# Side-chain swaps in a nanobody against a LytTR family protein

Target, a LytTR family transcriptional regulator DNA-binding domain-containing protein from Cohnella: MNQPVTRDRNNNSEVIMMDMEDVLYIQTEDGAVVFHTPEGSFYPLIPSLSMYAKHTEALGFEKLDRTNLVNMKKVKEFDLKHGLVYFEEQISSNSRSQSAIVAFMNIGKLKEMIMTWIERNTK

Starting binder, a nanobody (VHH): EVQLVESGGGLVQAGGSLRLSCAASGFISNIKRTTWYRQAPGKEREWVAAIDSDGTTYYADSVKGRFTISRDNSKNTVYLQMNSLKPEDTAVYYCNVLRRVGSGYHEHYWGQGTQVTVSS

Predicted complex (target, then binder):
């Protein structure tokens, strides 16, 4: 599924078509909807998190917090204690990698689903 | 690196109250969540209460109804009001700030902790 995006939150730059399977997660930030990818951040022309929740459900996107949608096919690690998922396996001496927030009140009910995806993604 | 400073811990009798404070030693931008954790002797650190950047609050079941987290933006300080304290609340309490750093990244800031001891 492809979506029109730009590099500019006001959509004043070149429109490109983004494959939603390449998106790590979608986040509302500072009043904008943002697509976070390994290549950086992009801004969709239609800035509606609820619209993307409906259209990406079949692609394995899940709400882990009320302000995000996370591509579970890309999740590699879950820090249950601190409420974060990562899109790369963490190596102990390494610097930061991209992450998405998991709401604390949802951790108990989401744990099994998240760990099931991680097992599938890391075998 | 910016450090968080907790204060307000101490010794209190069961049923009593304490108010913990968490202040940063410098400016922290793009804060997404501030969380109080605690660690009792021989136990793993556990989250207790959290407040998101939009003011939404969360509580662990063990403290719900007794603890209240709040934020004073004018002082860049987060508080934990602890009421009806029980001996099982005895722990070192840590403040944690989660901030957004660049595109899609997060960092944690930690305090050194403040001791809370609840005597029966």

The target site includes Phe104 and Met105 on a helix, Leu84, Ser99 and Ile101 on strands, and His82 in a loop. Its charged residues include Glu29, Asp30, Asp65, Arg66, Lys81 and Arg96.

All structures and binding outcomes here are computed, not measured. Numbering runs sequentially along each chain rather than by an antibody scheme. Every swap is in the binder, and each variant is compared with the template, the best design so far.

## 1. Positions 35 and 104

What follows from changing threonine 35 to glycine and glycine 104 to phenylalanine?

Result: A large predicted loss. In the template, CDR1's Thr35 rests against target Phe104, and CDR3's Gly104 forms a backbone hydrogen bond with target Ser99. The variant cannot be placed reliably, so lost packing and crowding are only possible causes.

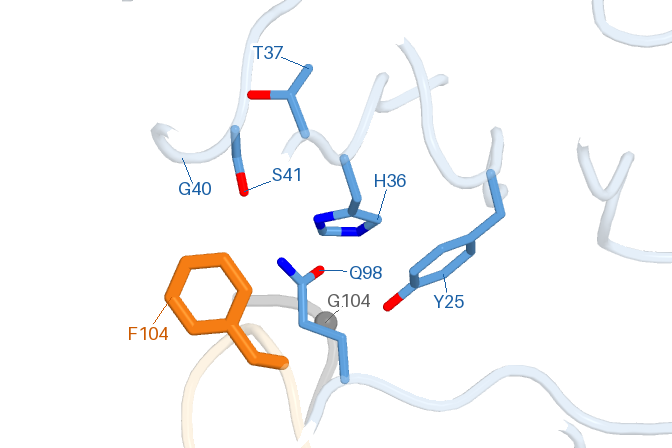
Glycine 104 to phenylalanine near target Tyr25, His36 and Gln98, with the old residue gray, the new orange and the target blue. In every panel, a dashed line is a polar contact in that particular model; the text follows the consensus of the predictions, so the two can differ.

## 2. Position 35

How does threonine 35 to serine fare alone?

Result: The calculation disfavors it, and gives no dependable pose. Serine keeps the hydroxyl but lacks threonine's methyl group, which suggests that this small nonpolar surface matters against target Phe104.

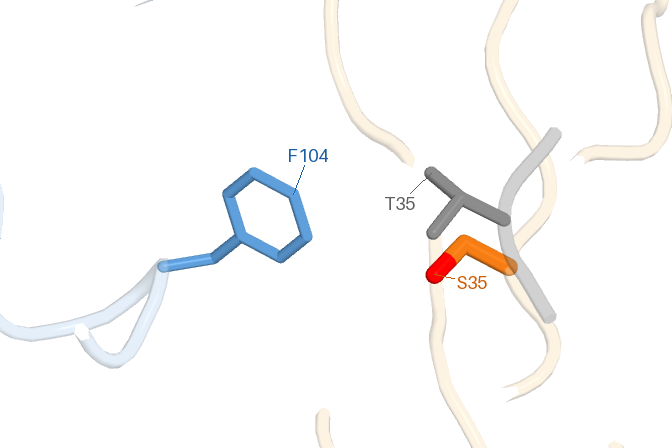
Threonine 35 to serine beside target Phe104.

## 3. Positions 58 and 107

What about tyrosine 58 to threonine with glutamate 107 to phenylalanine?

Result: A predicted loss. CDR2's Tyr58 hydrogen-bonds to target Arg66 and touches Met105, while CDR3's Glu107 forms a salt bridge with target Arg96. Phenylalanine cannot replace that charge, but the new pose is uncertain and neither swap is isolated.

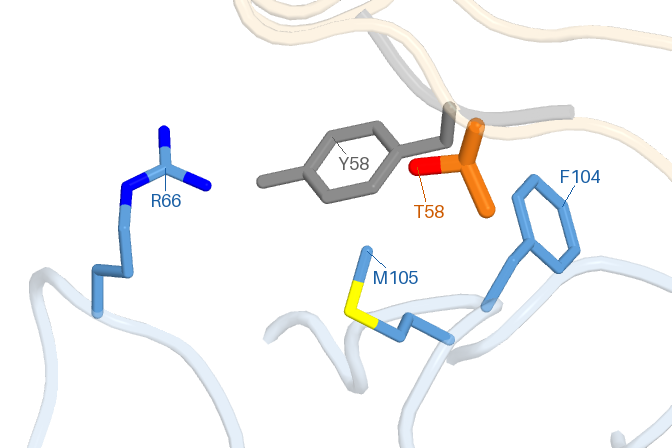
Tyrosine 58 to threonine near target Arg66, Phe104 and Met105.

## 4. Positions 33 and 54

How do arginine 33 to tryptophan and aspartate 54 to tryptophan fare?

Result: The pair is disfavored by the calculation. CDR1's Arg33 hydrogen-bonds to the target backbone at His82 and Val102 and lies against Phe104. CDR2's Asp54 pairs with target Arg66. Bulky neutral rings probably cannot reproduce these polar contacts, though no trustworthy pose confirms it.

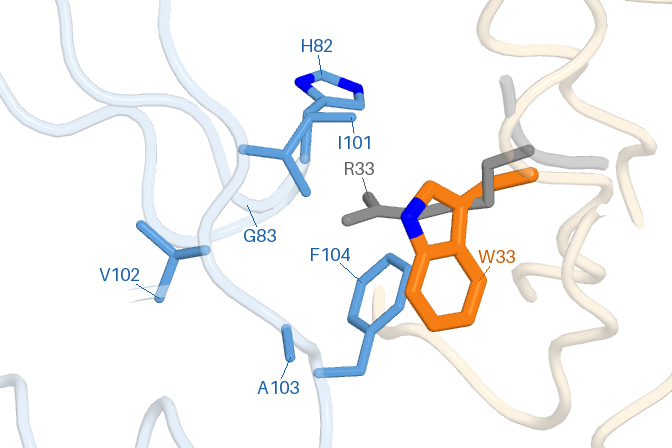
Arginine 33 to tryptophan near target His82, Val102 and Phe104.

## 5. Positions 105 and 106

What happens with tyrosine 105 to glycine and histidine 106 to lysine, both in CDR3?

Result: The calculation strongly disfavors them. Tyr105 lies along target Arg96, Ser97 and Gln98, while His106 hydrogen-bonds to target Ser99 and touches Ile101. Glycine removes a broad surface and may loosen the loop, but the new arrangement is unresolved.

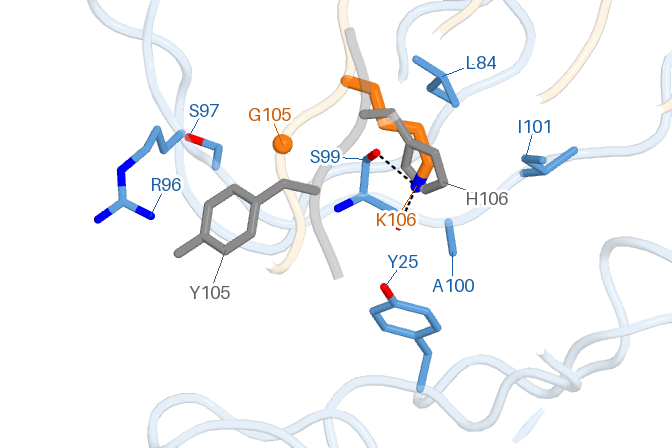
Tyrosine 105 to glycine and histidine 106 to lysine near target Arg96, Ser99 and Ile101.

## 6. Position 58

What does tyrosine 58 to alanine do?

Result: A large predicted gain, and this becomes the template. Ala58 gives up the hydrogen bond to target Arg66 but touches Phe104 as well as Met105. A methyl group may fit this helix better than a rigid ring. The gain comes despite Thr35 losing target Phe104 and binder Asp52 losing its salt bridge to target Arg66.

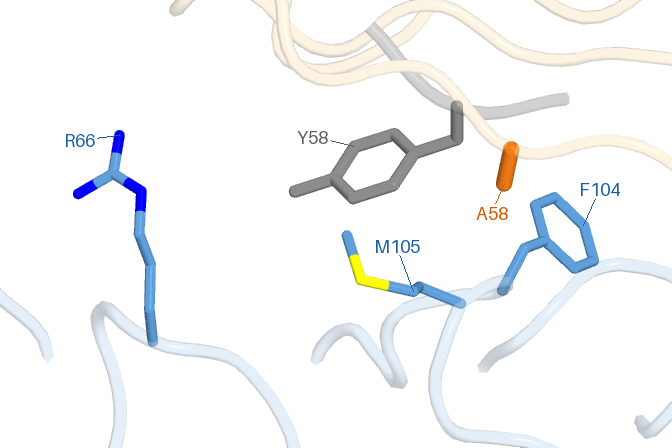
Tyrosine 58 to alanine near target Arg66, Phe104 and Met105.

## 7. Positions 54 and 108

What follows from aspartate 54 to glycine with histidine 108 to phenylalanine?

Result: The calculation favors the pair, and both are carried forward. CDR3's Phe108 keeps target His82 and adds Leu84, a plausible partner for a nonpolar ring. Gly54 only grazes target Arg66, but binder Asp52 regains that salt bridge, and Thr35 returns to target Phe104. Either swap could be responsible.

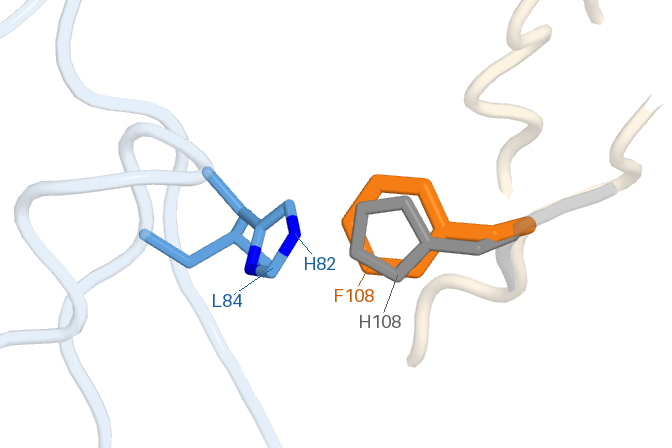
Histidine 108 to phenylalanine beside target His82 and Leu84.

## 8. Positions 33 and 53

What about arginine 33 to methionine with serine 53 to arginine?

Result: A large predicted loss, without a reliable pose. Methionine cannot supply Arg33's hydrogen bond to the backbone of target His82. CDR2's Ser53 has no consistent target contact to lose, although a long, charged replacement could do harm of its own.

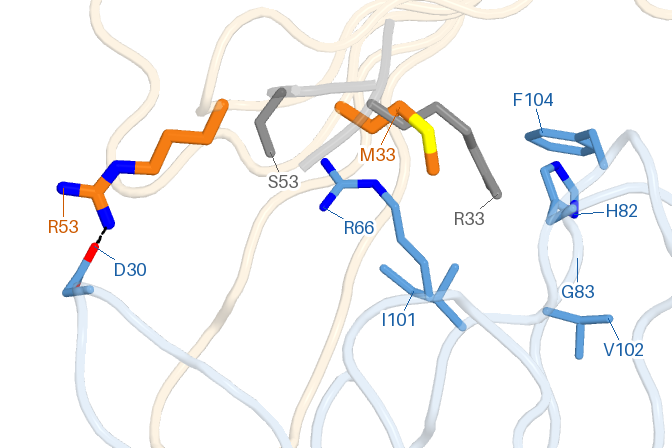
Arginine 33 to methionine and serine 53 to arginine near target Asp30, Arg66, His82 and Phe104.

## 9. Positions 32 and 33

How do lysine 32 to methionine and arginine 33 to methionine fare?

Result: They are strongly disfavored by the calculation. These CDR1 positions still touch target Ile101 and Phe104, respectively, but the hydrogen bond to target His82 disappears. Framework residues Tyr37 and Glu44 also lose target His82 and Lys81. Nonpolar contact alone seems insufficient here.

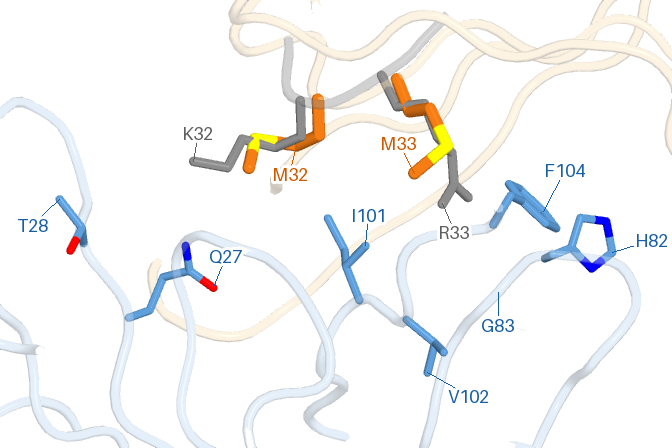
Lysine 32 to methionine and arginine 33 to methionine near target His82, Ile101 and Phe104.

## 10. Positions 54 and 106

What happens with glycine 54 to aspartate and histidine 106 to lysine?

Result: Essentially no predicted change, so the template stays. Lys106 retains contact with the target's Ser99 backbone and Ile101, trading its other Ser99 hydrogen bond for one to target Tyr25. Asp54 takes over binder Asp52's salt bridge to target Arg66. This tolerance of lysine points to removal of Tyr105 as the likelier problem in variant 5.

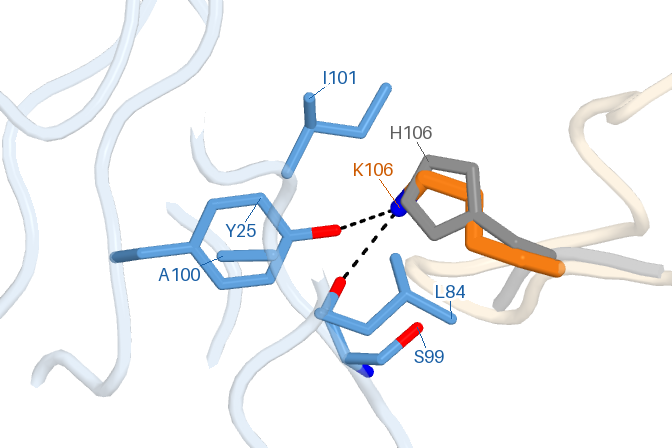
Histidine 106 to lysine near target Tyr25, Ser99 and Ile101.

## 11. Positions 100 and 108

What do arginine 100 to threonine and phenylalanine 108 to isoleucine do?

Result: They bring a predicted loss. CDR3's Arg100 forms salt bridges with target Glu29 and Asp30, whereas the short, neutral threonine finds no lasting partner. Ile108 keeps target His82 but loses Leu84, and binder Glu44 parts from target Lys81. Both charge pairing and packing may contribute.

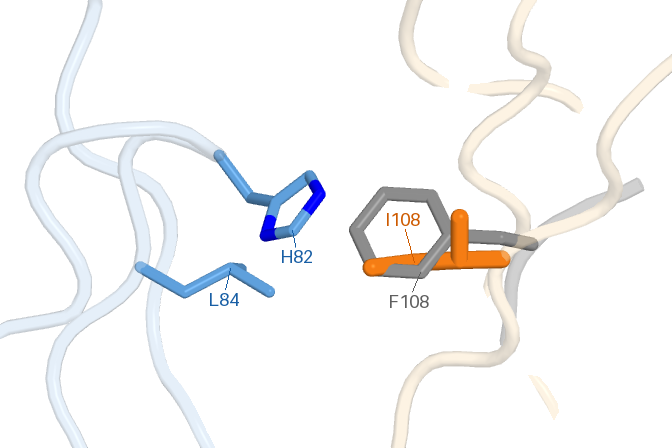
Phenylalanine 108 to isoleucine beside target His82 and Leu84.

## 12. Positions 33 and 105

What about arginine 33 to isoleucine with tyrosine 105 to asparagine?

Result: The predicted loss is large. Ile33 touches target Ile101 and Phe104 but lacks the hydrogen bond to His82. Asn105 gains hydrogen bonds to the target backbone at Arg96 and Gln98, apparently without compensating. As in variant 9, binder Tyr37 and Glu44 lose their partners, suggesting a shifted framework.

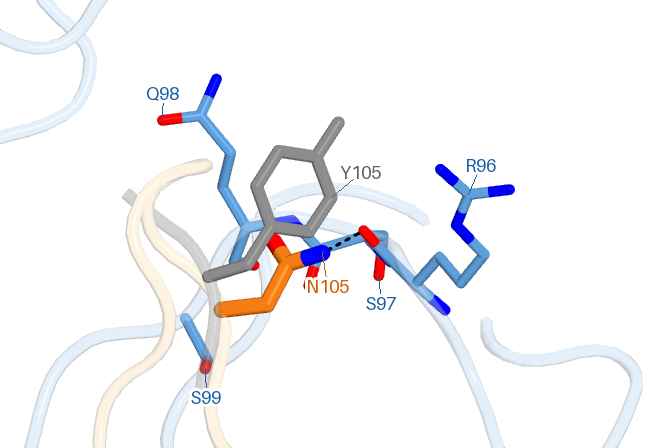
Tyrosine 105 to asparagine along target Arg96, Ser97 and Gln98.

## 13. Positions 35 and 56

How do threonine 35 to aspartate and threonine 56 to tyrosine fare?

Result: The calculation strongly disfavors them. CDR2's Tyr56 lies against target Arg66, which threonine only brushes, but binder Asp35 and Ala50 both lose target Phe104. A carboxylate beside that hydrophobic ring is a plausible cause, though it is not tested alone.

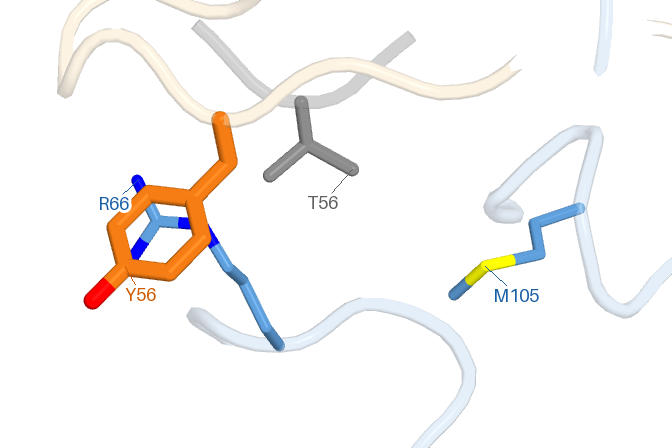
Threonine 56 to tyrosine near target Arg66 and Met105.

## 14. Positions 56 and 99

What happens with threonine 56 to isoleucine and arginine 99 to lysine?

Result: A predicted gain, and both swaps join the template. Ile56 turns a glancing contact with target Arg66 into packing, perhaps through its larger hydrocarbon surface. CDR3's position 99 has no stable target contact before or after, but binder Glu107 gains a salt bridge to target Arg96. An indirect contribution from Lys99 remains possible.

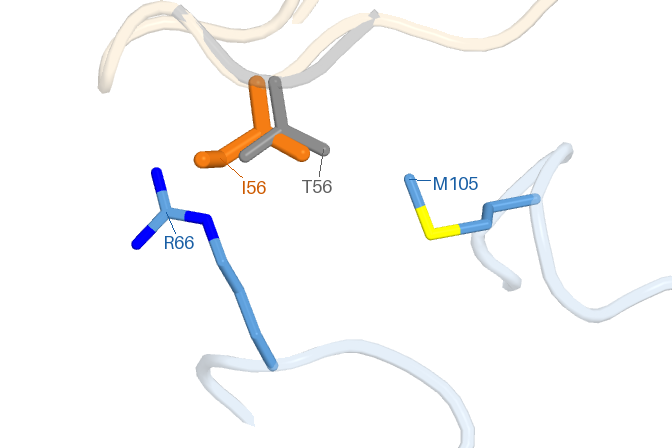
Threonine 56 to isoleucine near target Arg66 and Met105.

## 15. Positions 54 and 56

What follows from glycine 54 to leucine with isoleucine 56 to glutamine?

Result: The calculation rates it about level, and neither swap is kept. Both side chains lie against target Arg66, and Gln56 also reaches target Met105. Binder Asp52 loses its salt bridge to target Arg66, which may offset the added packing.

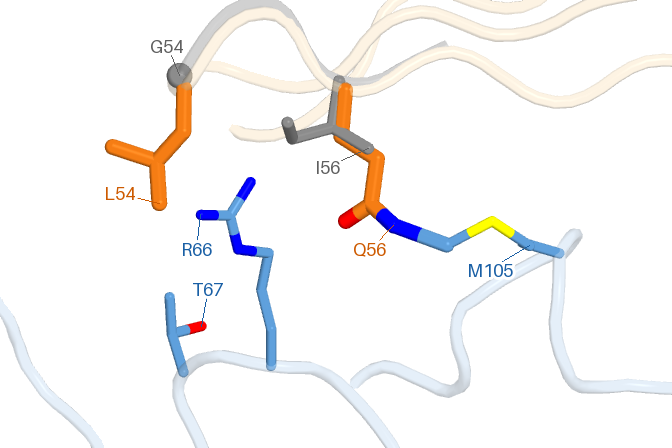
Glycine 54 to leucine and isoleucine 56 to glutamine near target Arg66, Thr67 and Met105.

## 16. Position 58

What does alanine 58 to glutamate do?

Result: Predicted binding is about unchanged, so alanine stays. Glu58 touches target Ala103, Phe104 and Met105 and hydrogen-bonds to the backbone of the last two, while binder His106 loses target Ile101. Since a longer, flexible side chain is tolerated, tyrosine's drawback may be its ring shape.

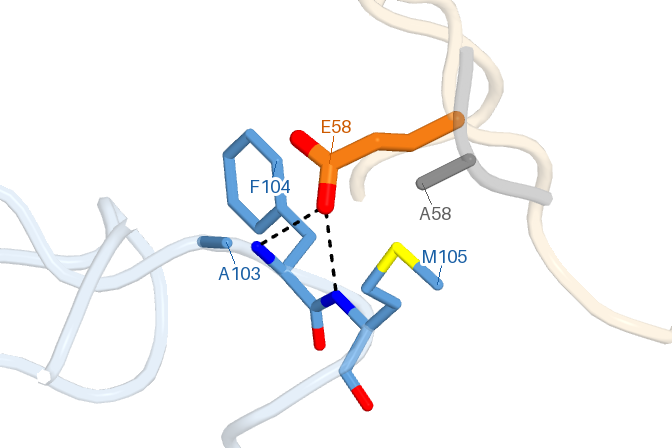
Alanine 58 to glutamate beside target Ala103, Phe104 and Met105.

## 17. Positions 58 and 108

What about alanine 58 to tyrosine with phenylalanine 108 to histidine?

Result: Restoring these starting residues is disfavored by the calculation. Tyr58 keeps target Met105 but loses Phe104, while His108 touches target His82 and Leu84 just as phenylalanine does. Together with variant 6, this makes tyrosine the likelier cause.

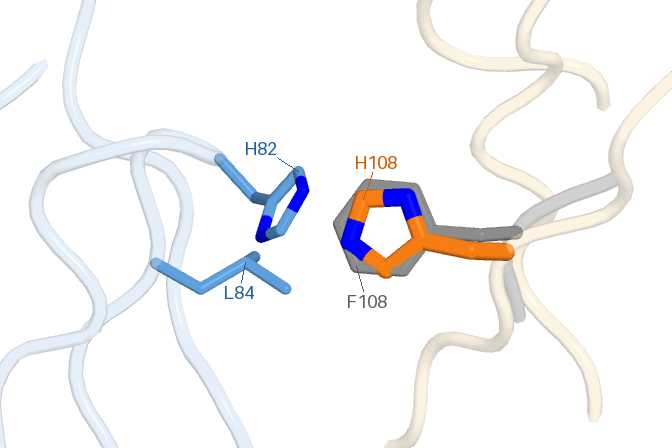
Phenylalanine 108 to histidine beside target His82 and Leu84.

## 18. Positions 35 and 104

How do threonine 35 to aspartate and glycine 104 to alanine fare?

Result: A large predicted loss. Ala104 keeps the backbone bond to target Ser99 and adds contacts with target Tyr25, His36 and Gln98. However, binder Asp35 and Trp47 lose target Phe104, and Arg33 loses its bond to target Val102. The resemblance to variant 13 implicates aspartate without clearing alanine.

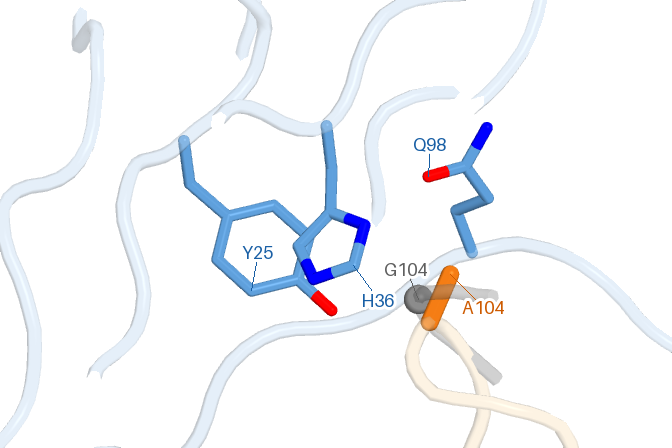
Glycine 104 to alanine near target Tyr25, His36 and Gln98.

## The final design and what the target wants

The best design is variant 14: EVQLVESGGGLVQAGGSLRLSCAASGFISNIKRTTWYRQAPGKEREWVAAIDSGGITAYADSVKGRFTISRDNSKNTVYLQMNSLKPEDTAVYYCNVLKRVGSGYHEFYWGQGTQVTVSS

It carries aspartate 54 to glycine, threonine 56 to isoleucine, tyrosine 58 to alanine, arginine 99 to lysine and histidine 108 to phenylalanine. Its interface is confidently modelled, with a large predicted gain over the start.

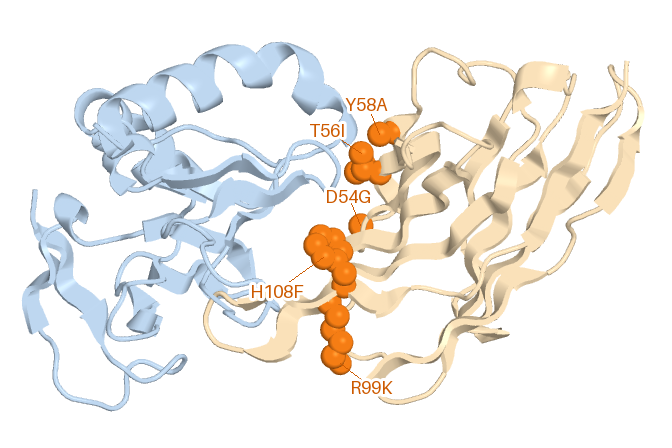
The final complex, with the target pale blue, the binder pale orange and the swapped side chains as orange spheres.

The predictions favor surrounding target Phe104 with binder Arg33, Thr35, Trp47, Ala50 and Ala58. Single swaps give the clearest preferences: threonine over serine at 35, and alanine over tyrosine at 58, where glutamate does about as well as alanine. Paired swaps suggest that position 33 needs arginine's hydrogen bonding to the target backbone.

In CDR3, they favor Arg100 facing target Glu29 and Asp30, Gly104 beside target Ser99, Tyr105 along the target's Arg96 loop, and Phe108 against target His82 and Leu84. Binder positions 54, 56 and 106 appear more permissive.

The calculations argue against designs with aspartate at binder position 35, a hydrophobic replacement at 33, or no ring at 105. Extra contacts elsewhere bring no predicted benefit in the variants that also loosen the binder's hold on both His82 and Phe104 of the target.